The target is a bacterial DUF2829 domain-containing protein.

Target sequence: MVDGGEQLRGFAANEALKQGVAPFGDAIQALKAGLRVARAGWNGKGMWLSLVTTWSGNVGPAPEQYALLPFICMRTVQADFVPWLASQTDMLADDWMVVPAA

Starting minibinder sequence: GPDMNEVYLEFLELSPEDQEEARRRLDERTGQRPAGFELQYQALNARLFARLAEAPSQESSLEAWLEVAPEASRVAATMAEIIEEIRQ

Predicted starting complex, target first:
């Protein structure tokens, strides 16, 4: 039998992400779970973040396939994917939300 | 200082020829191996994420950011200057 209190607290964290009122730590946990996240203040411009956990291709001058450490990518308004580095402002924000997969 | 994400987006707006020149100038000024701006940016991001993924609180997340921020700020400022020089 599942404890409803713990499920409700987990759901509450998920609910904050659904409503765009979550802190950055919740966004990090969502990224680790394979979900897409964004700031609600990005006005729905199709911008979102996702975690890249595998990478293959040429990096730098050596054309070898390497497994890179996980990093966060941003989908831009032009639908390009670029690395993203959290600013202090992003880390202090309370408007993080989950973005559904297309 | 300049936001690394915004600088990267400005870099992507340059022509391929100007992107190559910007990479060359960044490598010269930072003394980095010719890994290029993209790999430096990815490495900084990955280093920050590794620390954030293990952080139990907002305070430890900010500490992780402080480990990365000086290098990120220097790289971003240098690339922003290079982009302005190329556009002139």
């Amino acid at each position: 039998m599942v404890d409803g209190g713990e499920q409700l607290r987990g759901f509450a964290a998920n609910e904050a992400l659904k409503q765009g009122v979550a802190p950055f730590g919740d966004a990090i946990q969502a990224l680790k779970a394979g979900l897409r996240v964004a700031r609600a203040g990005w006005n729905g411009k199709g911008m979102w973040l996702s975690l890249v956990t595998t990478w293959s291709g040429n990096v730098g001058p050596a054309p070898e396939q390497y497994a890179l450490l996980p990093f966060i990518c941003m989908r831009t308004v032009q639908a390009d994917f670029v690395p993203w580095l959290a600013s202090q402002t992003d880390m202090l924000a309370d408007d993080w939300m989950v973005v559904p997969a297309a | 200082g300049p936001d690394m994400n915004e600088v990267y987006l400005e870099f992507l707006e340059l022509s391929p020829e100007d992107q190559e020149e910007a990479r060359r100038r960044l490598d010269e000024r930072t003394g980095q191996r010719p890994a290029g701006f993209e790999l430096q940016y990815q490495a900084l991001n990955a280093r920050l994420f590794a620390r954030l993924a293990e952080a139990p609180s907002q305070e430890s997340s900010l500490e992780a950011w402080l480990e990365v921020a000086p290098e990120a700020s220097r790289v971003a400022a240098t690339m922003a200057e290079i982009i302005e020089e190329i556009r002139q």

All structures and binding outcomes here are computed predictions, not measurements.

## Candidate 1: Y41S

Tyr41, in the binder's third helix, rests against the target's Pro83, Trp84 and Leu85 and hydrogen-bonds to the Pro83 backbone. If you tried Y41S, what outcome would you anticipate?

Result: An improvement in predicted binding. Ser41 makes no lasting contact, and binder Ala53 loses its backbone hydrogen bond to target Lys32, so the contacts don't explain the gain. Y41S is carried forward.

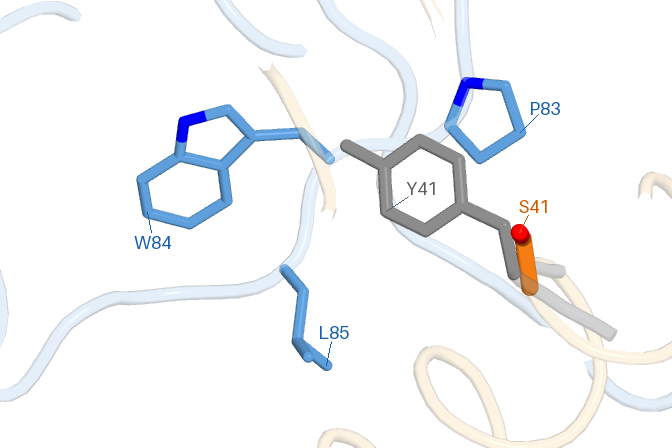
Y41S beside target Pro83, Trp84 and Leu85, with the old side chain gray, the new one orange and target residues blue. In every panel, a dashed line is a polar contact in that particular model; the discussion ignores those that don't recur across predictions.

## Candidate 2: F49V

Further along that helix, Phe49 sits against the target's Ile28, Lys32, Leu51 and Ile72. Is F49V predicted to enhance affinity, reduce it or leave it alone?

Result: Strongly affinity-reducing in the prediction. No reliable binding arrangement emerges. Valine is probably too short to span this largely hydrophobic patch.

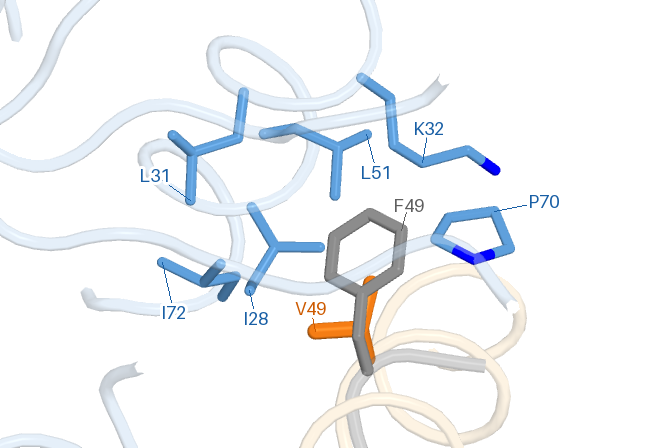
F49V with target Ile28, Lys32, Leu51 and Ile72.

## Candidate 3: L48A

The binder's neighbouring Leu48 leans on Leu85 in a target loop. How would L48A affect complex formation?

Result: Complex formation is predicted to be heavily disfavoured. The binder finds no dependable placement, plausibly because alanine's methyl group cannot replace the leucine-to-leucine contact.

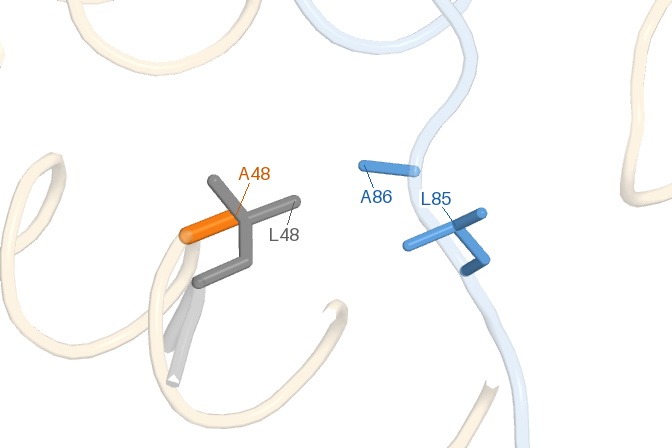
L48A near target Leu85 and Ala86.

## Candidate 4: L39S

Leu39, earlier in the third helix, only grazes the target's Tyr66. How would L39S change the modelled interaction?

Result: It would weaken it greatly, leaving the binder's position uncertain. So light a contact hardly explains this. Leucine may also support the helix, which serine tends to do poorly.

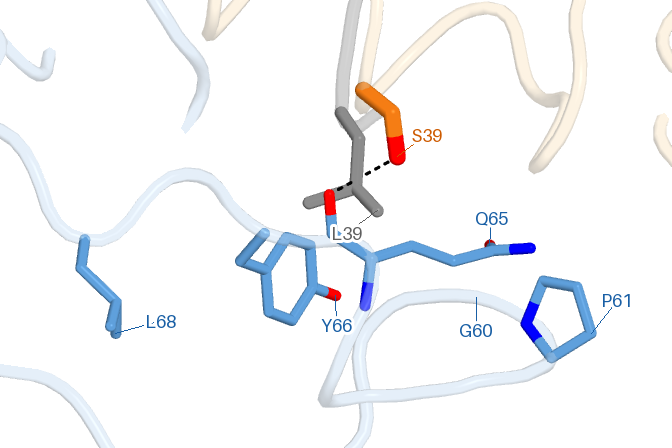
L39S near target Pro61, Gln65 and Tyr66.

## Candidate 5: L52Y

The binder's Leu52 meets Phe24 and Ile28 on a target helix. Rank L52Y against the best design so far: which should bind more strongly?

Result: The best design so far, by a wide predicted margin. The variant has no convincing bound arrangement. A larger, rigid side chain with a polar tip may fit this hydrophobic spot badly.

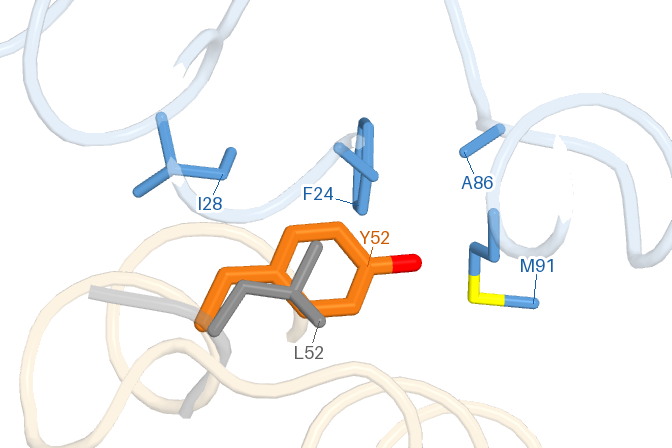
L52Y with target Phe24, Ile28 and Met91.

## Candidate 6: F49I

F49I puts isoleucine in place of the binder ring that touches target Ile28, Lys32, Leu51 and Ile72. What is the expected affinity change?

Result: A large predicted decrease, with no trustworthy placement. Isoleucine is very hydrophobic, so the site seems to need something more, perhaps a ring's breadth and flatness.

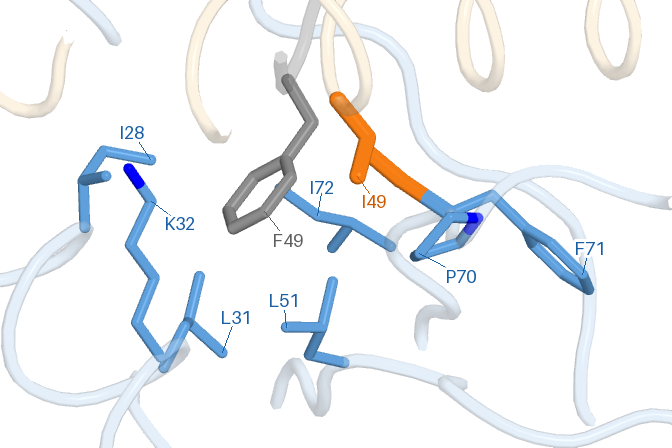
F49I among target Ile28, Lys32, Leu51 and Ile72.

## Candidate 7: L39F

The binder's Leu39 just brushes target Tyr66. If you tried L39F, what would you expect for binding?

Result: A predicted decline, though milder than with serine. Phe39 reaches the target's Gly60, Pro61 and Tyr66, yet the added contact brings no benefit. A medium-sized hydrophobic side chain may suit this position best.

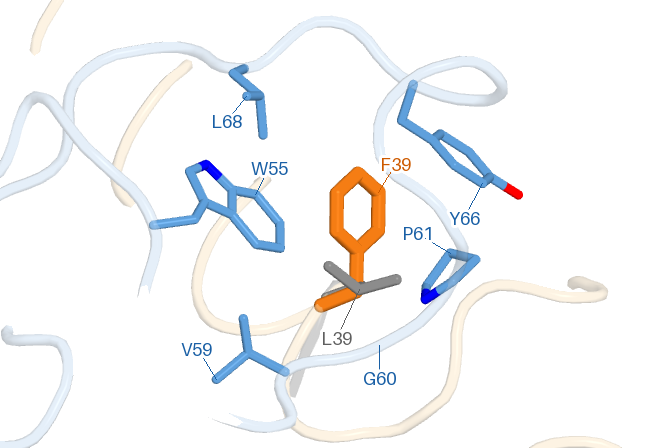
L39F beside target Gly60, Pro61 and Tyr66.

## Candidate 8: F49R

Binder Phe49 lies against target Ile28, Leu51 and Ile72, as well as Lys32. Would you categorise F49R as affinity-enhancing, affinity-reducing or neutral?

Result: Sharply affinity-reducing, as modelled. The complex cannot be placed with confidence. Arginine would bring a positive charge among hydrophobic residues and close to a lysine, both probably costly.

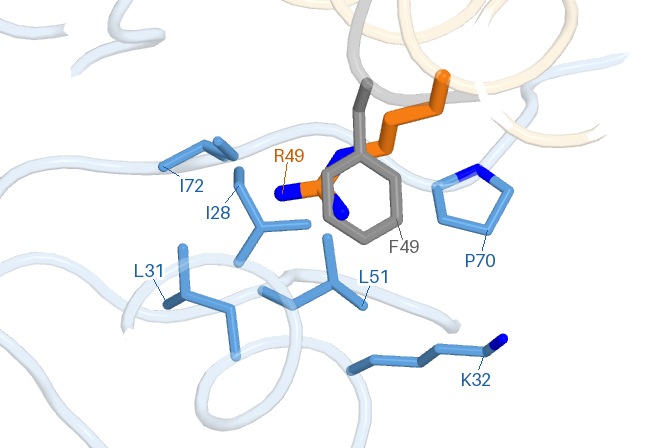
F49R overlaid on the earlier design's pose, with target Ile28, Lys32, Leu51 and Ile72.

## Candidate 9: N45S

Asn45, in the third helix, touches the target's Phe71 and Ile72 and hydrogen-bonds to the backbone of Ile72 and Trp84. What does N45S do to complex formation?

Result: Complex formation is predicted to be favoured. Ser45 gives up the packing but keeps the hydrogen bonding. Binder Leu48 now reaches target Ala86 and Met91, and Leu52 also reaches Met91, suggesting that the smaller residue lets the helix settle closer. N45S joins Y41S in the best design so far.

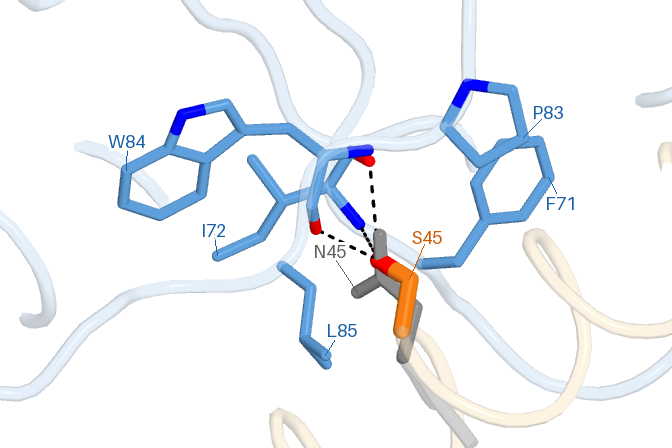
N45S with target Phe71, Ile72 and Trp84.

## Candidate 10: F49R with Ser45

With Ser45 in place, binder Phe49 contacts target Lys32, Leu51, Pro70 and Ile72. How would F49R change the interaction now?

Result: It is predicted to weaken it severely, again without a reliable arrangement. The adjusted interface seems no more welcoming to a positive charge here.

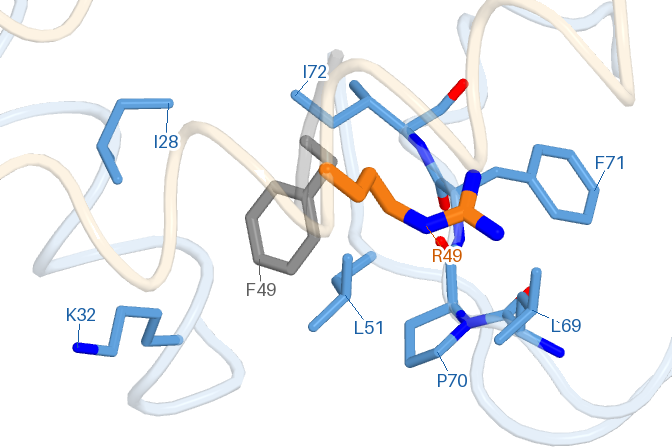
F49R superimposed on the earlier design's pose, near target Lys32, Leu51, Pro70 and Ile72.

## Candidate 11: L52D

Binder Leu52 now touches target Phe24, Ile28 and Met91. Which is expected to bind more strongly, L52D or the best design so far?

Result: The best design so far is predicted to be much stronger, and the variant's placement is unresolved. Aspartate would likely bury an unpartnered charge. Together with tyrosine, this points to a need for a nonpolar residue of moderate size.

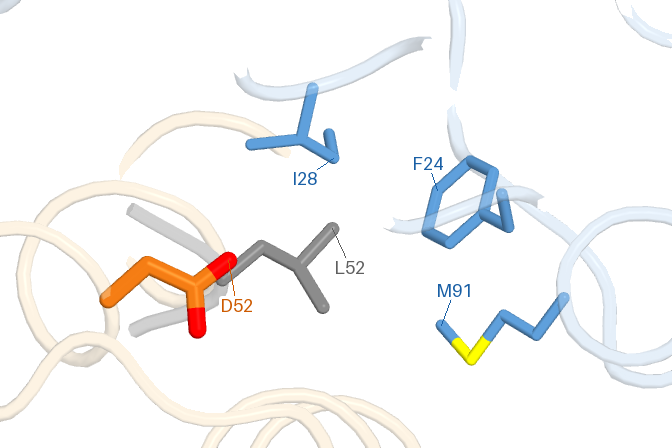
L52D overlaid on the earlier design's pose, with target Phe24, Ile28 and Met91.

## Candidate 12: L62V

Leu62, in the binder's fourth helix, rests on target Met91. What affinity change is expected for L62V?

Result: None to speak of in the prediction. Val62 only skims the target's Gln88, Met91 and Leu92, while binder Leu48 and Leu52 lose touch with Met91. Close packing on Met91 may therefore matter less than other contacts. Leu62 stays.

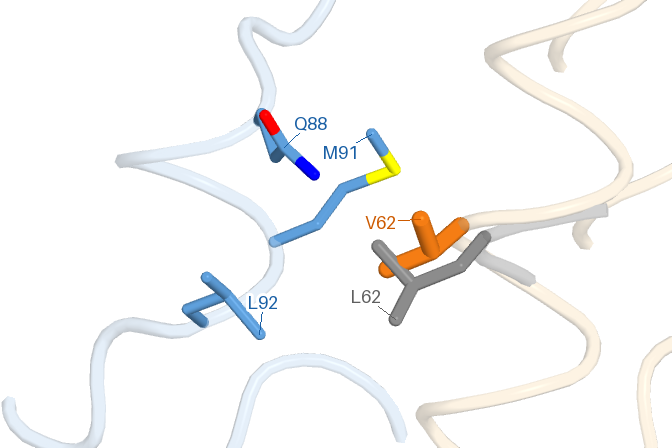
L62V near target Gln88, Met91 and Leu92.

## Candidate 13: S45D

The binder's Ser45 hydrogen-bonds to the backbone of target Ile72 and Trp84. What would you anticipate from S45D?

Result: A steep decline in predicted binding, with no credible bound arrangement. Unlike serine and asparagine, charged aspartate cannot donate a side-chain hydrogen bond, and it would probably be repelled by backbone carbonyl oxygens.

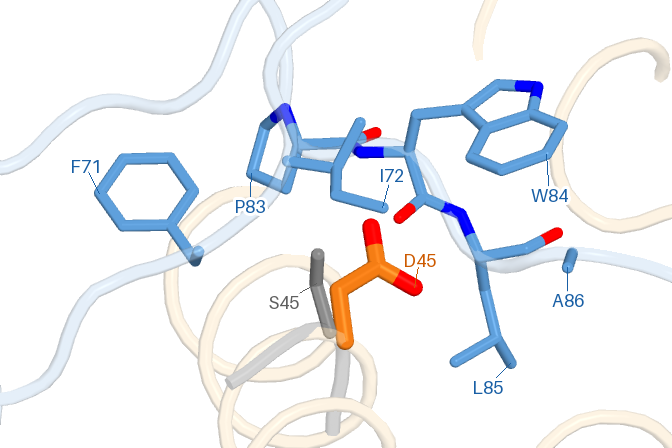
S45D placed on the earlier design's pose, with target Phe71, Ile72 and Trp84.

## Candidate 14: F49M

Binder Phe49 nestles against target Lys32, Leu51, Pro70 and Ile72. Is F49M likely to be affinity-enhancing, affinity-reducing or neutral?

Result: Predicted to be strongly affinity-reducing. Met49 does reach the target's Ile28, Lys32, Leu51 and Ile72, but binder Asn5 loses its packing against Leu85, and Leu52 loses Met91. A flexible chain can apparently touch this patch without anchoring the helix as a ring does.

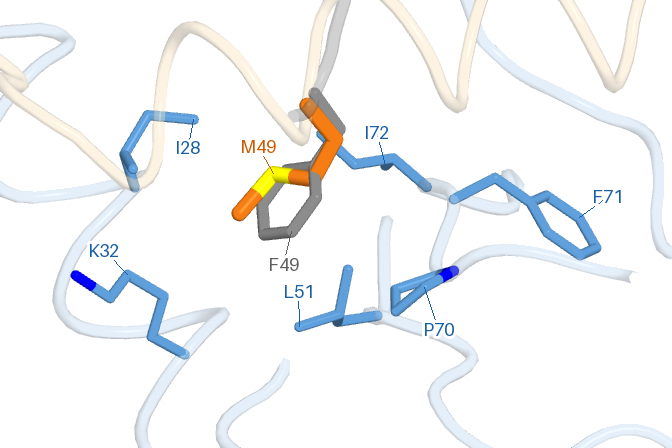
F49M among target Ile28, Lys32, Leu51 and Ile72.

## Candidate 15: S45I

S45I replaces the binder serine that hydrogen-bonds to the target backbone at Ile72 and Trp84. What is the effect on complex formation?

Result: It is predicted to be strongly disfavoured, and no dependable placement is found. Isoleucine's side chain cannot hydrogen-bond, and its branching probably crowds a tight space.

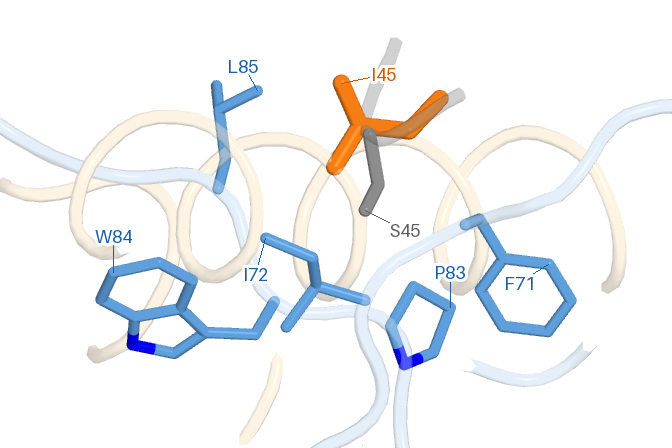
S45I overlaid on the earlier design's pose, beside target Phe71, Ile72 and Trp84.

## Candidate 16: F49Y

F49Y adds a hydroxyl to the binder ring that contacts target Lys32, Leu51, Pro70 and Ile72. How would it change the interaction?

Result: It would strengthen the modelled interaction. Tyr49 keeps Leu51, Pro70 and Ile72 but lets go of Lys32. Elsewhere, binder Asn5 stops packing against target Leu85, Leu48 loses Ala86, and Ala53's backbone hydrogen bond to Lys32, which had returned, disappears. Keeping the ring likely explains why tyrosine fits, but the contacts don't show why it beats phenylalanine. F49Y is carried forward.

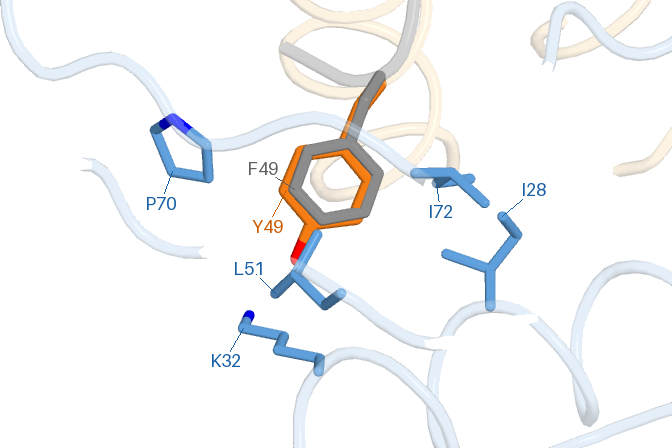
F49Y with target Lys32, Leu51, Pro70 and Ile72.

## Candidate 17: E6D

Glu6, in the binder's first helix, has no persistent contact with the target. How does E6D rank against the best design so far?

Result: They look equivalent in predicted binding. Asp6 makes no lasting contact either, so shortening the side chain while keeping its charge presumably matters little. Glu6 stays.

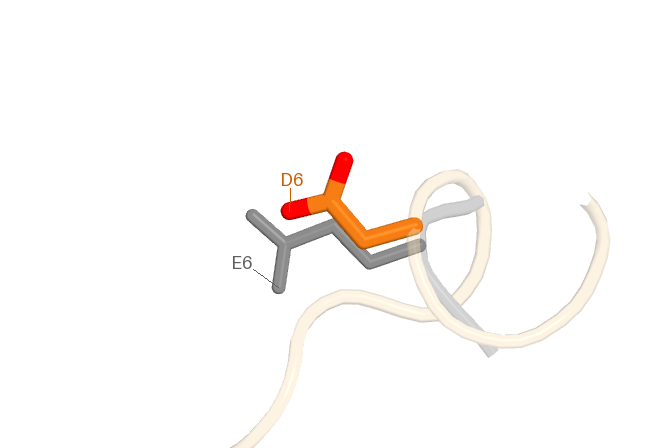
E6D, with no target residue close enough to draw.

## What the target wants

The best design overall is Y41S/N45S/F49Y. It is predicted to bind far better than the starting design, with a confidently modelled interface.

Final sequence: GPDMNEVYLEFLELSPEDQEEARRRLDERTGQRPAGFELQSQALSARLYARLAEAPSQESSLEAWLEVAPEASRVAATMAEIIEEIRQ

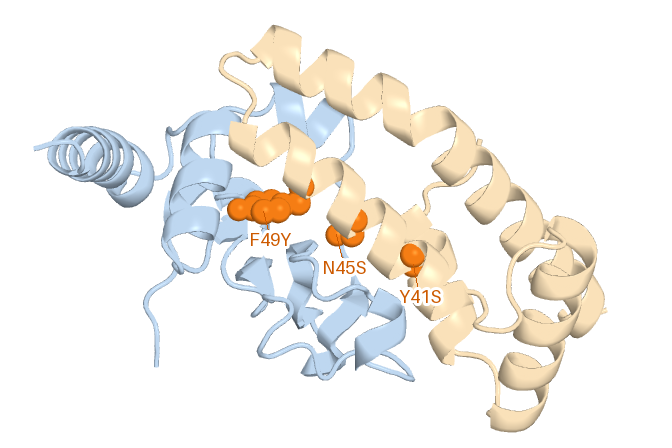
The final complex, with the target pale blue, the binder pale orange and side chains that differ from the start as orange spheres.

The predictions favour an interface built around the binder's third helix. Position 49 wants an aromatic ring against target Leu51, Pro70 and Ile72, with tyrosine ahead of phenylalanine; valine, isoleucine, methionine and arginine all fare badly. Position 45 wants a small, neutral residue that hydrogen-bonds to the backbone of target Ile72 and Trp84. Serine does best there, and aspartate and isoleucine are to be avoided.

Leucine is favoured over alanine at 48, against target Leu85, and over tyrosine or aspartate at 52, against Phe24 and Ile28. It also beats serine and phenylalanine at 39, near target Tyr66. At 41, serine beats tyrosine despite touching only target Pro83 in the final model.

On the flanks, binder Asn5 and Trp65 hydrogen-bond to the backbone of target Leu85 and Ala86 respectively, and binder Tyr8 rests on Val82 and Pro83, though none of these is tested by an edit. Positions 6 and 62 tolerate the conservative swaps tried. Overall, the predictions favour well-fitted, uncharged side chains at the centre of the interface, and extra contacts alone are no guarantee of a better design.